# Mutations in a minibinder against Corynebacterium 8-oxo-dGTP diphosphatase

The target is 8-oxo-dGTP diphosphatase from Corynebacterium.

Target sequence: MYDVCVAYLLAQSGDVECVLLGEKRRGLGSGKVVAPGGKLEPGESPRDAVVREVREETGIDLADVALEQVAVIEYRFPTKAEWNQRSFVFRAQGIDAEPSDTTELAARWCPTDDVPYGRMWSDAQSWVPAVLSGETGIHRAITFGPDLSTVSDNTIVSEGDGGNAE

Starting minibinder sequence: MEAALRGLRRIFNVLHYYYHQNKGDPEGFEEALREYPELARFVEAFKELVRRYGGDPEFRRVLASLLSSERYREMRPVMEELIAEAR

Predicted starting complex, target first:
């Protein structure tokens, strides 16, 4: 199991709130619509990883942006365990920059009311709307079935005194 | 002018989202315009920028650069039609 990060970047355009999403060009989930992110490097904090990955994939610099970790999603693939991962989910508002295309991601601003959940991983609709609306402290354990596409279990993780600080 | 150019760049990016999500051709964009009220709002915002700033040399230069960029050139025919409609 490995750690990944993802950032849901929000911006206003007139009265419309938009989120930065893009079609993933390479790797796990190629062809899906995702938010920018990627694997943590050894010893790297989730925050440092998401700043690095967003810059690499979109060209957007988050160094002076307030980033909030709002969710942890634990993914399990019983029939393909090498895909097991823990995702640290960040949210940021007020993004004033425009993305550049990269070999990894073709990022575009998408109105939050028109997010294409049918093009995303099948679990996304169960928790991404909460992130976009500003909820925090989201901790889910999500299991994918043998087709690697259908969610077979989606539970709230409760560890007694724990939160996403763990 | 700075705000207008930021708005122009943002609008291109948003319209490009709809273009790609809806077949990636002019017919798909026309269908999306009927289906998505938010797209219609961005199209009208674009037309207003063109009407208000279309005579400004800097605005024209940036608009032309966006239309010819590798990122947006595939939707240039759609954008040029919108420019013509804006007058």
């Amino acid at each position: 199991m490995y750690d990944v990060c993802v950032a849901y970047l929000l911006a206003q355009s007139g009265d419309v709130e938009c989120v930065l999403l893009g079609e993933k060009r390479r790797g796990l989930g190629s062809g899906k619509v995702v938010a920018p992110g990627g694997k943590l490097e050894p010893g790297e904090s989730p925050r440092d990883a998401v700043v690095r990955e967003v810059r690499e994939e979109t060209g957007i610099d988050l160094a002076d942006v307030a980033l909030e970790q709002v969710a942890v999603i634990e993914y399990r693939f019983p029939t393909k365990a090498e895909w097991n991962q823990r995702s640290f989910v960040f949210r940021a508002q007020g993004i004033d920059a425009e993305p550049s295309d990269t070999t990894e991601l073709a990022a575009r601003w998408c109105p939050t009311d028109d997010v294409p959940y049918g093009r995303m991983w099948s679990d996304a609709q169960s928790w991404v709307p909460a992130v976009l609306s500003g909820e925090t402290g989201i901790h889910r354990a999500i299991t994918f079935g043998p087709d690697l596409s259908t969610v077979s279990d989606n539970t709230i993780v409760s560890e007694g005194d724990g939160g996403n600080a763990e | 002018m700075e705000a207008a150019l930021r708005g122009l760049r943002r609008i291109f990016n948003v319209l490009h989202y709809y273009y790609h999500q809806n077949k990636g051709d002019p017919e798909g964009f026309e269908e999306a315009l009927r289906e998505y009220p938010e797209l219609a709002r961005f199209v009208e915002a674009f037309k207003e920028l063109v009407r208000r700033y279309g005579g400004d040399p800097e605005f024209r230069r940036v608009l032309a650069s966006l239309l010819s960029s590798e990122r947006y050139r595939e939707m240039r025919p759609v954008m040029e039609e919108l420019i013509a409609e804006a007058r």

All structures and binding outcomes described here are computed predictions, and none has been measured.

Step 1. R10N and E38W together score far below the starting design, which serves as the first baseline. In that design, Arg10 on the binder's helix 1 forms a salt bridge with target Glu98, lies against Trp109, and hydrogen-bonds to the backbone of Gln12 and Ile95. Binder Glu38, on helix 3, rests against target Val16 and Pro111. The mutant cannot be placed reliably on the target, so its contacts are unknown. Asparagine lacks arginine's charge and reach, and tryptophan may be too bulky for position 38, but either mutation could account for the drop.

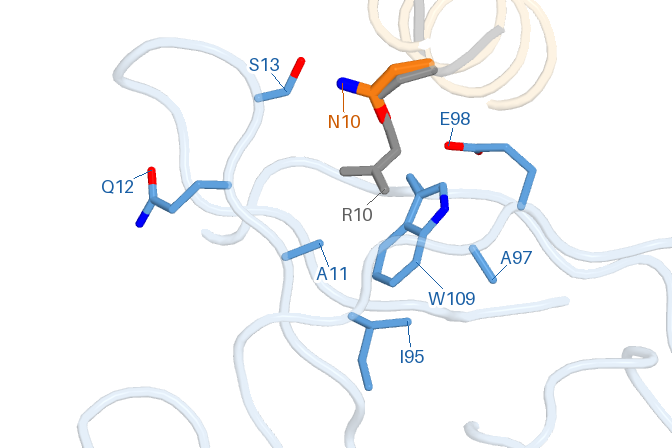
R10N laid onto the baseline pose, with the old side chain in gray, the new one in orange, and target residues including Gln12, Ile95, Glu98 and Trp109 in blue. Throughout, dashed lines are the polar contacts of just the one model drawn; a bond that most other predictions lack is treated as absent in the text.

Step 2. The pair H16N and R71L is computed to be strongly unfavorable. In the baseline, His16 on helix 1 leans on target Arg108 and hydrogen-bonds to it. Arg71, in a binder loop, touches target Pro99, pairs with the charge of Asp101, and hydrogen-bonds to the backbone of Ala107. No dependable binding mode emerges for the mutant. A leucine side chain can make neither of those polar contacts, and asparagine may fall short of Arg108, though the two effects cannot be separated here.

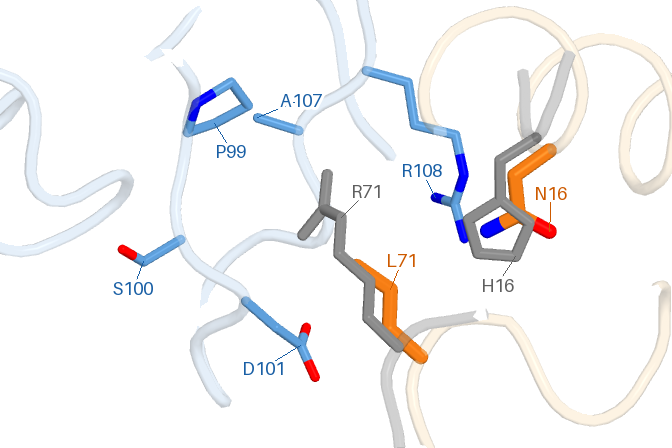
R71L and H16N, with target Pro99, Ser100, Asp101, Ala107 and Arg108.

Step 3. With H16P and F42H, the design scores far below the baseline. Binder His16 again gives up its side chain next to target Arg108, while Phe42 on helix 3 normally sits against target Ser13 and Val16. The mutant's position on the target is uncertain. Proline has no backbone NH to donate and may distort helix 1, and histidine is a more polar partner for Val16 than phenylalanine is. Both are plausible causes.

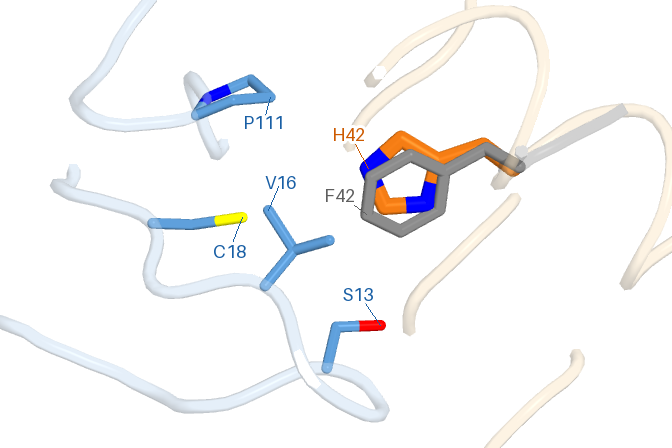
F42H laid onto the baseline pose, near target Ser13, Val16, Cys18 and Pro111.

Step 4. Combining N13H with R71S is computed to be highly unfavorable. Asn13 on helix 1 fits among target Pro99, Arg108 and Trp109 and makes a hydrogen bond to the Trp109 backbone. With no trustworthy structure for the mutant, any explanation rests on the old contacts. A histidine ring may not fit that space in the same geometry, and serine at binder position 71 cannot keep the salt bridge to target Asp101.

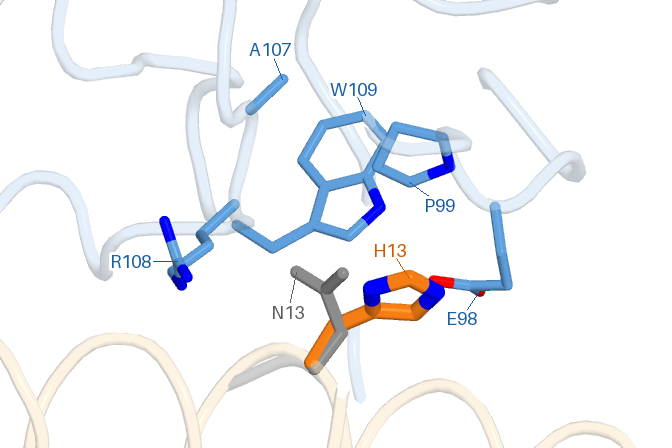
N13H overlaid on the baseline pose, among target Glu98, Pro99, Ala107, Arg108 and Trp109.

Step 5. R10E plus V14T scores far below the baseline. The first mutation puts a negative charge where binder Arg10 pairs with target Glu98, which probably turns attraction into repulsion. The second swaps a methyl for a hydroxyl where Val14, on helix 1, meets the nonpolar rings of target Trp109 and Pro111. The prediction does not settle on a complex, and the share of each mutation is unknown.

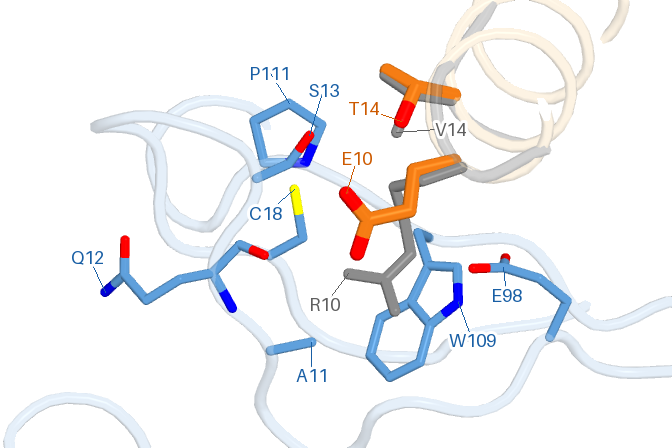
R10E and V14T laid onto the baseline pose, with target residues including Gln12, Glu98, Trp109 and Pro111.

Step 6. R6E alone is computed to be strongly unfavorable. Arg6 on helix 1 only grazes target Asp96, yet the mutant has no reliable placement, so the direct contacts do not explain the size of the loss. One possibility is longer-range electrostatics: this target loop carries both Asp96 and Glu98 and may repel a glutamate. The starting design remains the baseline.

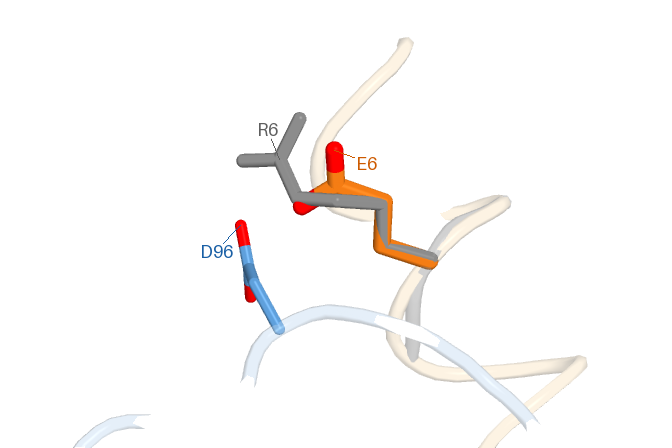
R6E overlaid on the baseline pose, with target Asp96.

Step 7. Y36R together with E38S scores far above the baseline. Tyr36, in a binder loop, simply lies against target Asp114, whereas Arg36 keeps that contact and adds a salt bridge. On helix 3, Glu38 holds its negative charge close to target Asp113. Ser38 hydrogen-bonds to that aspartate instead, staying against Pro111 but leaving Val16. Elsewhere, binder Arg41 and Phe42 gain contact with target Val16 and Cys18 respectively, and binder Arg10 loses its hydrogen bond to the target Gln12 backbone. Both mutations appear to suit this acidic loop, one by adding attraction and the other by removing repulsion, but neither is tested alone. Both are carried forward in the new baseline.

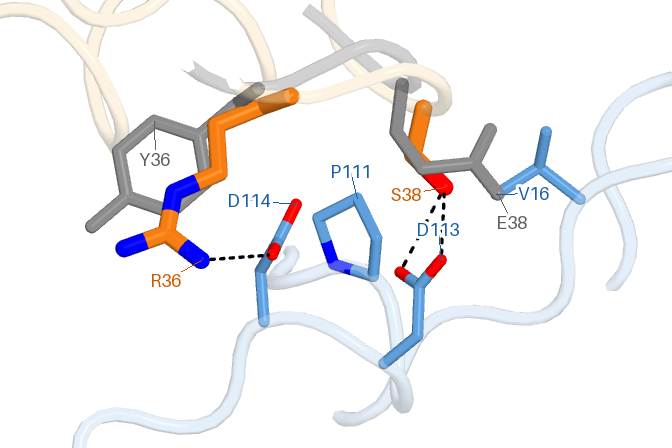
E38S and Y36R, with target Val16, Pro111, Asp113 and Asp114.

Step 8. Adding R10K and H20D is computed to be very unfavorable. Binder Lys10 keeps the salt bridge to target Glu98 and the contact with Trp109, and it touches Ser13, but it lacks arginine's hydrogen bond to the Ile95 backbone. Further along helix 1, His20 has no consistent partner in this baseline, while Asp20 forms a salt bridge with target Arg108. Binder Asn13 meanwhile loses contact with Arg108. The missing backbone bond or a shift in Arg108 may outweigh the new ion pair. Neither mutation is kept.

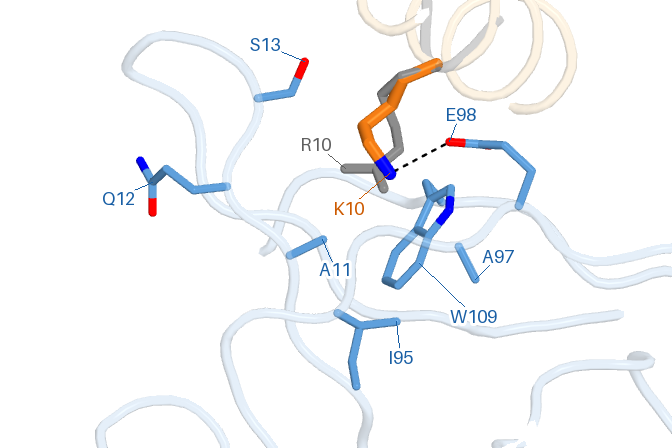
R10K, with target residues including Ser13, Ile95, Glu98 and Trp109.

Step 9. The single mutation H16D scores above the baseline. Binder Asp16 stays against target Arg108, as His16 does, and turns the hydrogen bond into a salt bridge. Binder Arg71 also comes into contact with Arg108. The gain belongs to this one mutation, and the likely reason is that a carboxylate complements the positive guanidinium group better than a mostly neutral histidine does. The baseline now carries H16D, Y36R and E38S.

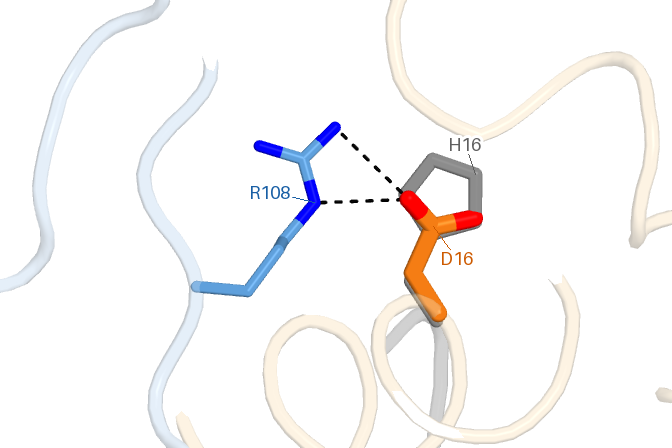
H16D beside target Arg108.

Step 10. A4V scores about level with the baseline. Neither alanine nor valine at this position near the start of helix 1 makes a lasting contact with the target, so the added bulk seems to have nothing to act on. Ala4 stays.

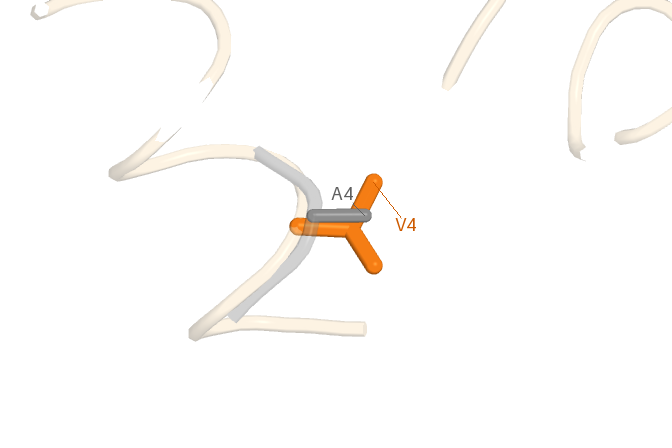
A4V, with no target residue close enough to be drawn.

Step 11. Q21E is computed to be roughly neutral. Gln21 on helix 1 touches target Pro116. Glu21 keeps that contact and also reaches target Arg119, forming a salt bridge. A new ion pair need not improve predicted binding, and here the attraction may only repay the cost of drawing two charges out of water. The mutation is not adopted.

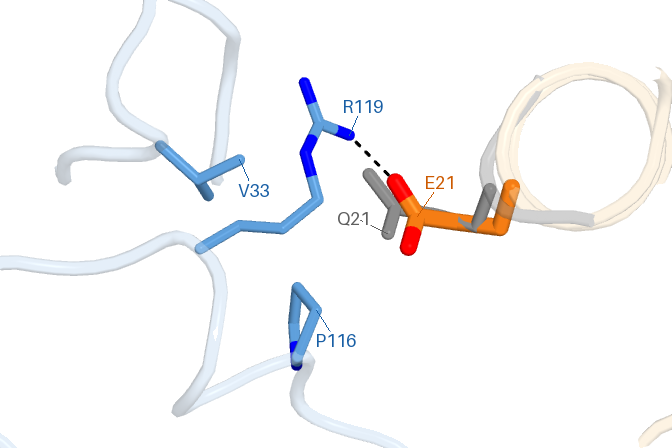
Q21E, with target Val33, Pro116 and Arg119.

Step 12. When V14I is paired with Q21E, the design scores about the same as the baseline. Binder Ile14 keeps valine's contacts with target Trp109 and Pro111 and extends to Cys18. Binder Glu21 again pairs with target Arg119, though it no longer touches Pro116, and binder Arg41 comes away from target Val16. These gains and losses may offset each other, or each may matter little. The baseline is unchanged.

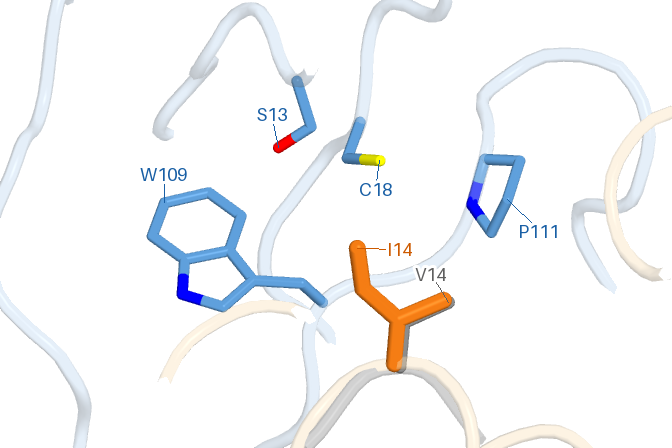
V14I in the variant that also carries Q21E, with target Ser13, Cys18, Trp109 and Pro111.

Step 13. V14I with A45Q scores below the baseline. Here binder Ile14 touches target Trp109 but loses Pro111. Position 45, on helix 3, has no stable target contact as either alanine or glutamine. On the same helix, Arg41 and Phe42 lose their respective contacts with target Val16 and Cys18, while binder Asn13 gains a hydrogen bond to the target Ala107 backbone. The pattern suggests a small change in how the helices sit on the target. Both mutations are dropped.

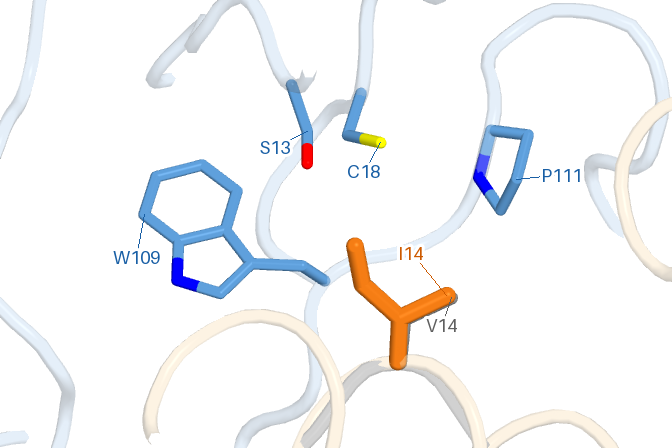
V14I in the variant that also carries A45Q, with target Ser13, Cys18, Trp109 and Pro111.

Step 14. On its own, V14I is computed to be about neutral. Binder Ile14 lies against target Trp109 and Pro111 just as valine does. Binder Arg41 and Phe42 again part from target Val16 and Cys18, so those losses alone are unlikely to explain step 13. That decline points instead to A45Q, by itself or in combination with isoleucine, although Gln45 has no target contact that shows why. Val14 is retained.

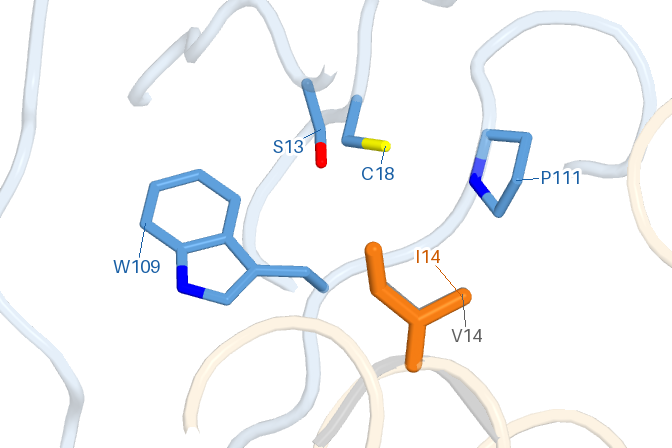
V14I as a single mutation, with target Ser13, Cys18, Trp109 and Pro111.

Step 15. D16E scores below the baseline. Binder Glu16 touches target Arg108 and forms a salt bridge with it, as Asp16 does, and binder Arg71 gains a hydrogen bond to the target Ala107 backbone. The contacts therefore do not account for the decline. Glutamate's extra methylene may give a poorer geometry or cost more flexibility when held in place. Asp16 stays.

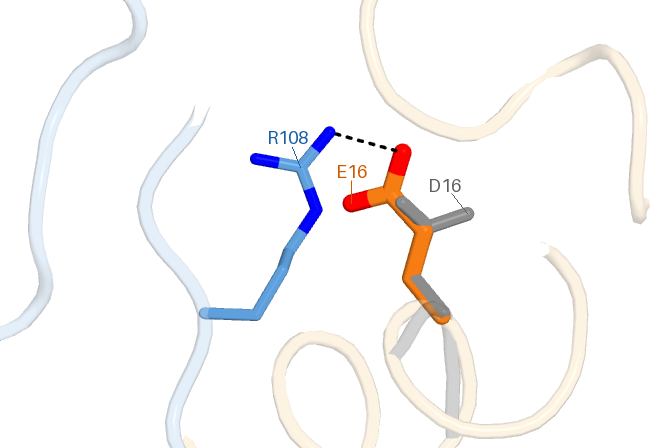
D16E beside target Arg108.

Step 16. N13V is computed to be strongly unfavorable. Valine's side chain cannot replace the hydrogen bond from binder Asn13 to the target Trp109 backbone, and its branched shape may fit poorly between target Pro99 and Arg108. The mutant cannot be positioned with any certainty, and the mutation is not kept. This step isolates position 13 and suggests that N13H could have contributed to the loss in step 4.

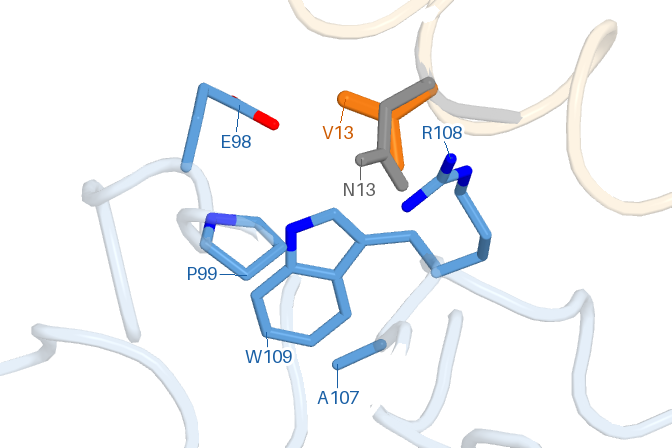
N13V laid onto the baseline pose, among target Glu98, Pro99, Ala107, Arg108 and Trp109.

The best design overall is the baseline reached in step 9, carrying H16D, Y36R and E38S. It scores far above the starting design, and its interface is predicted with confidence.

Final sequence: MEAALRGLRRIFNVLDYYYHQNKGDPEGFEEALRERPSLARFVEAFKELVRRYGGDPEFRRVLASLLSSERYREMRPVMEELIAEAR

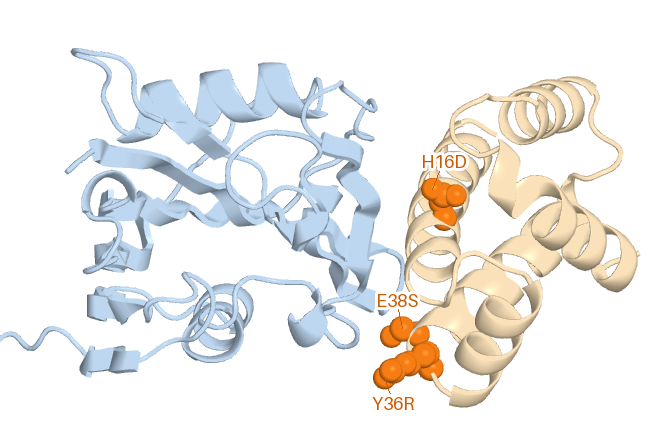
The whole final complex, with the target in pale blue, the binder in pale orange, and the side chains changed by H16D, Y36R and E38S as orange spheres.

The predictions favor a binder that lays helix 1 across target Arg108 to Pro111 and matches the charges around that strand. At the center, they favor asparagine at binder position 13, bonded to the target Trp109 backbone, and a nonpolar side chain at 14, where valine and isoleucine do about equally well. At 16, facing target Arg108, aspartate is preferred to both histidine and glutamate. Binder Arg10 links target Glu98, Ser13, Trp109 and the Ile95 backbone, and every variant that replaces it scores far lower, although each carries a second mutation. Opposite target Asp113 and Asp114, the favored combination is a positive side chain at 36 and a small, neutral hydrogen-bonding one at 38.

Binder Tyr17 and Tyr18 cover target Pro111 and hydrogen-bond to Asp114, but no step varies them. Binder Phe42, against target Val16 and Cys18, and binder Arg71, paired with target Asp101, also look worth keeping, on the evidence of double mutants only. The predictions argue against glutamate at 6 and valine at 13, and less directly against acids at 10 and 38, proline at 16 and glutamine at 45. Extra contacts are not enough in themselves: a salt bridge from position 21 to target Arg119 brings no clear predicted gain.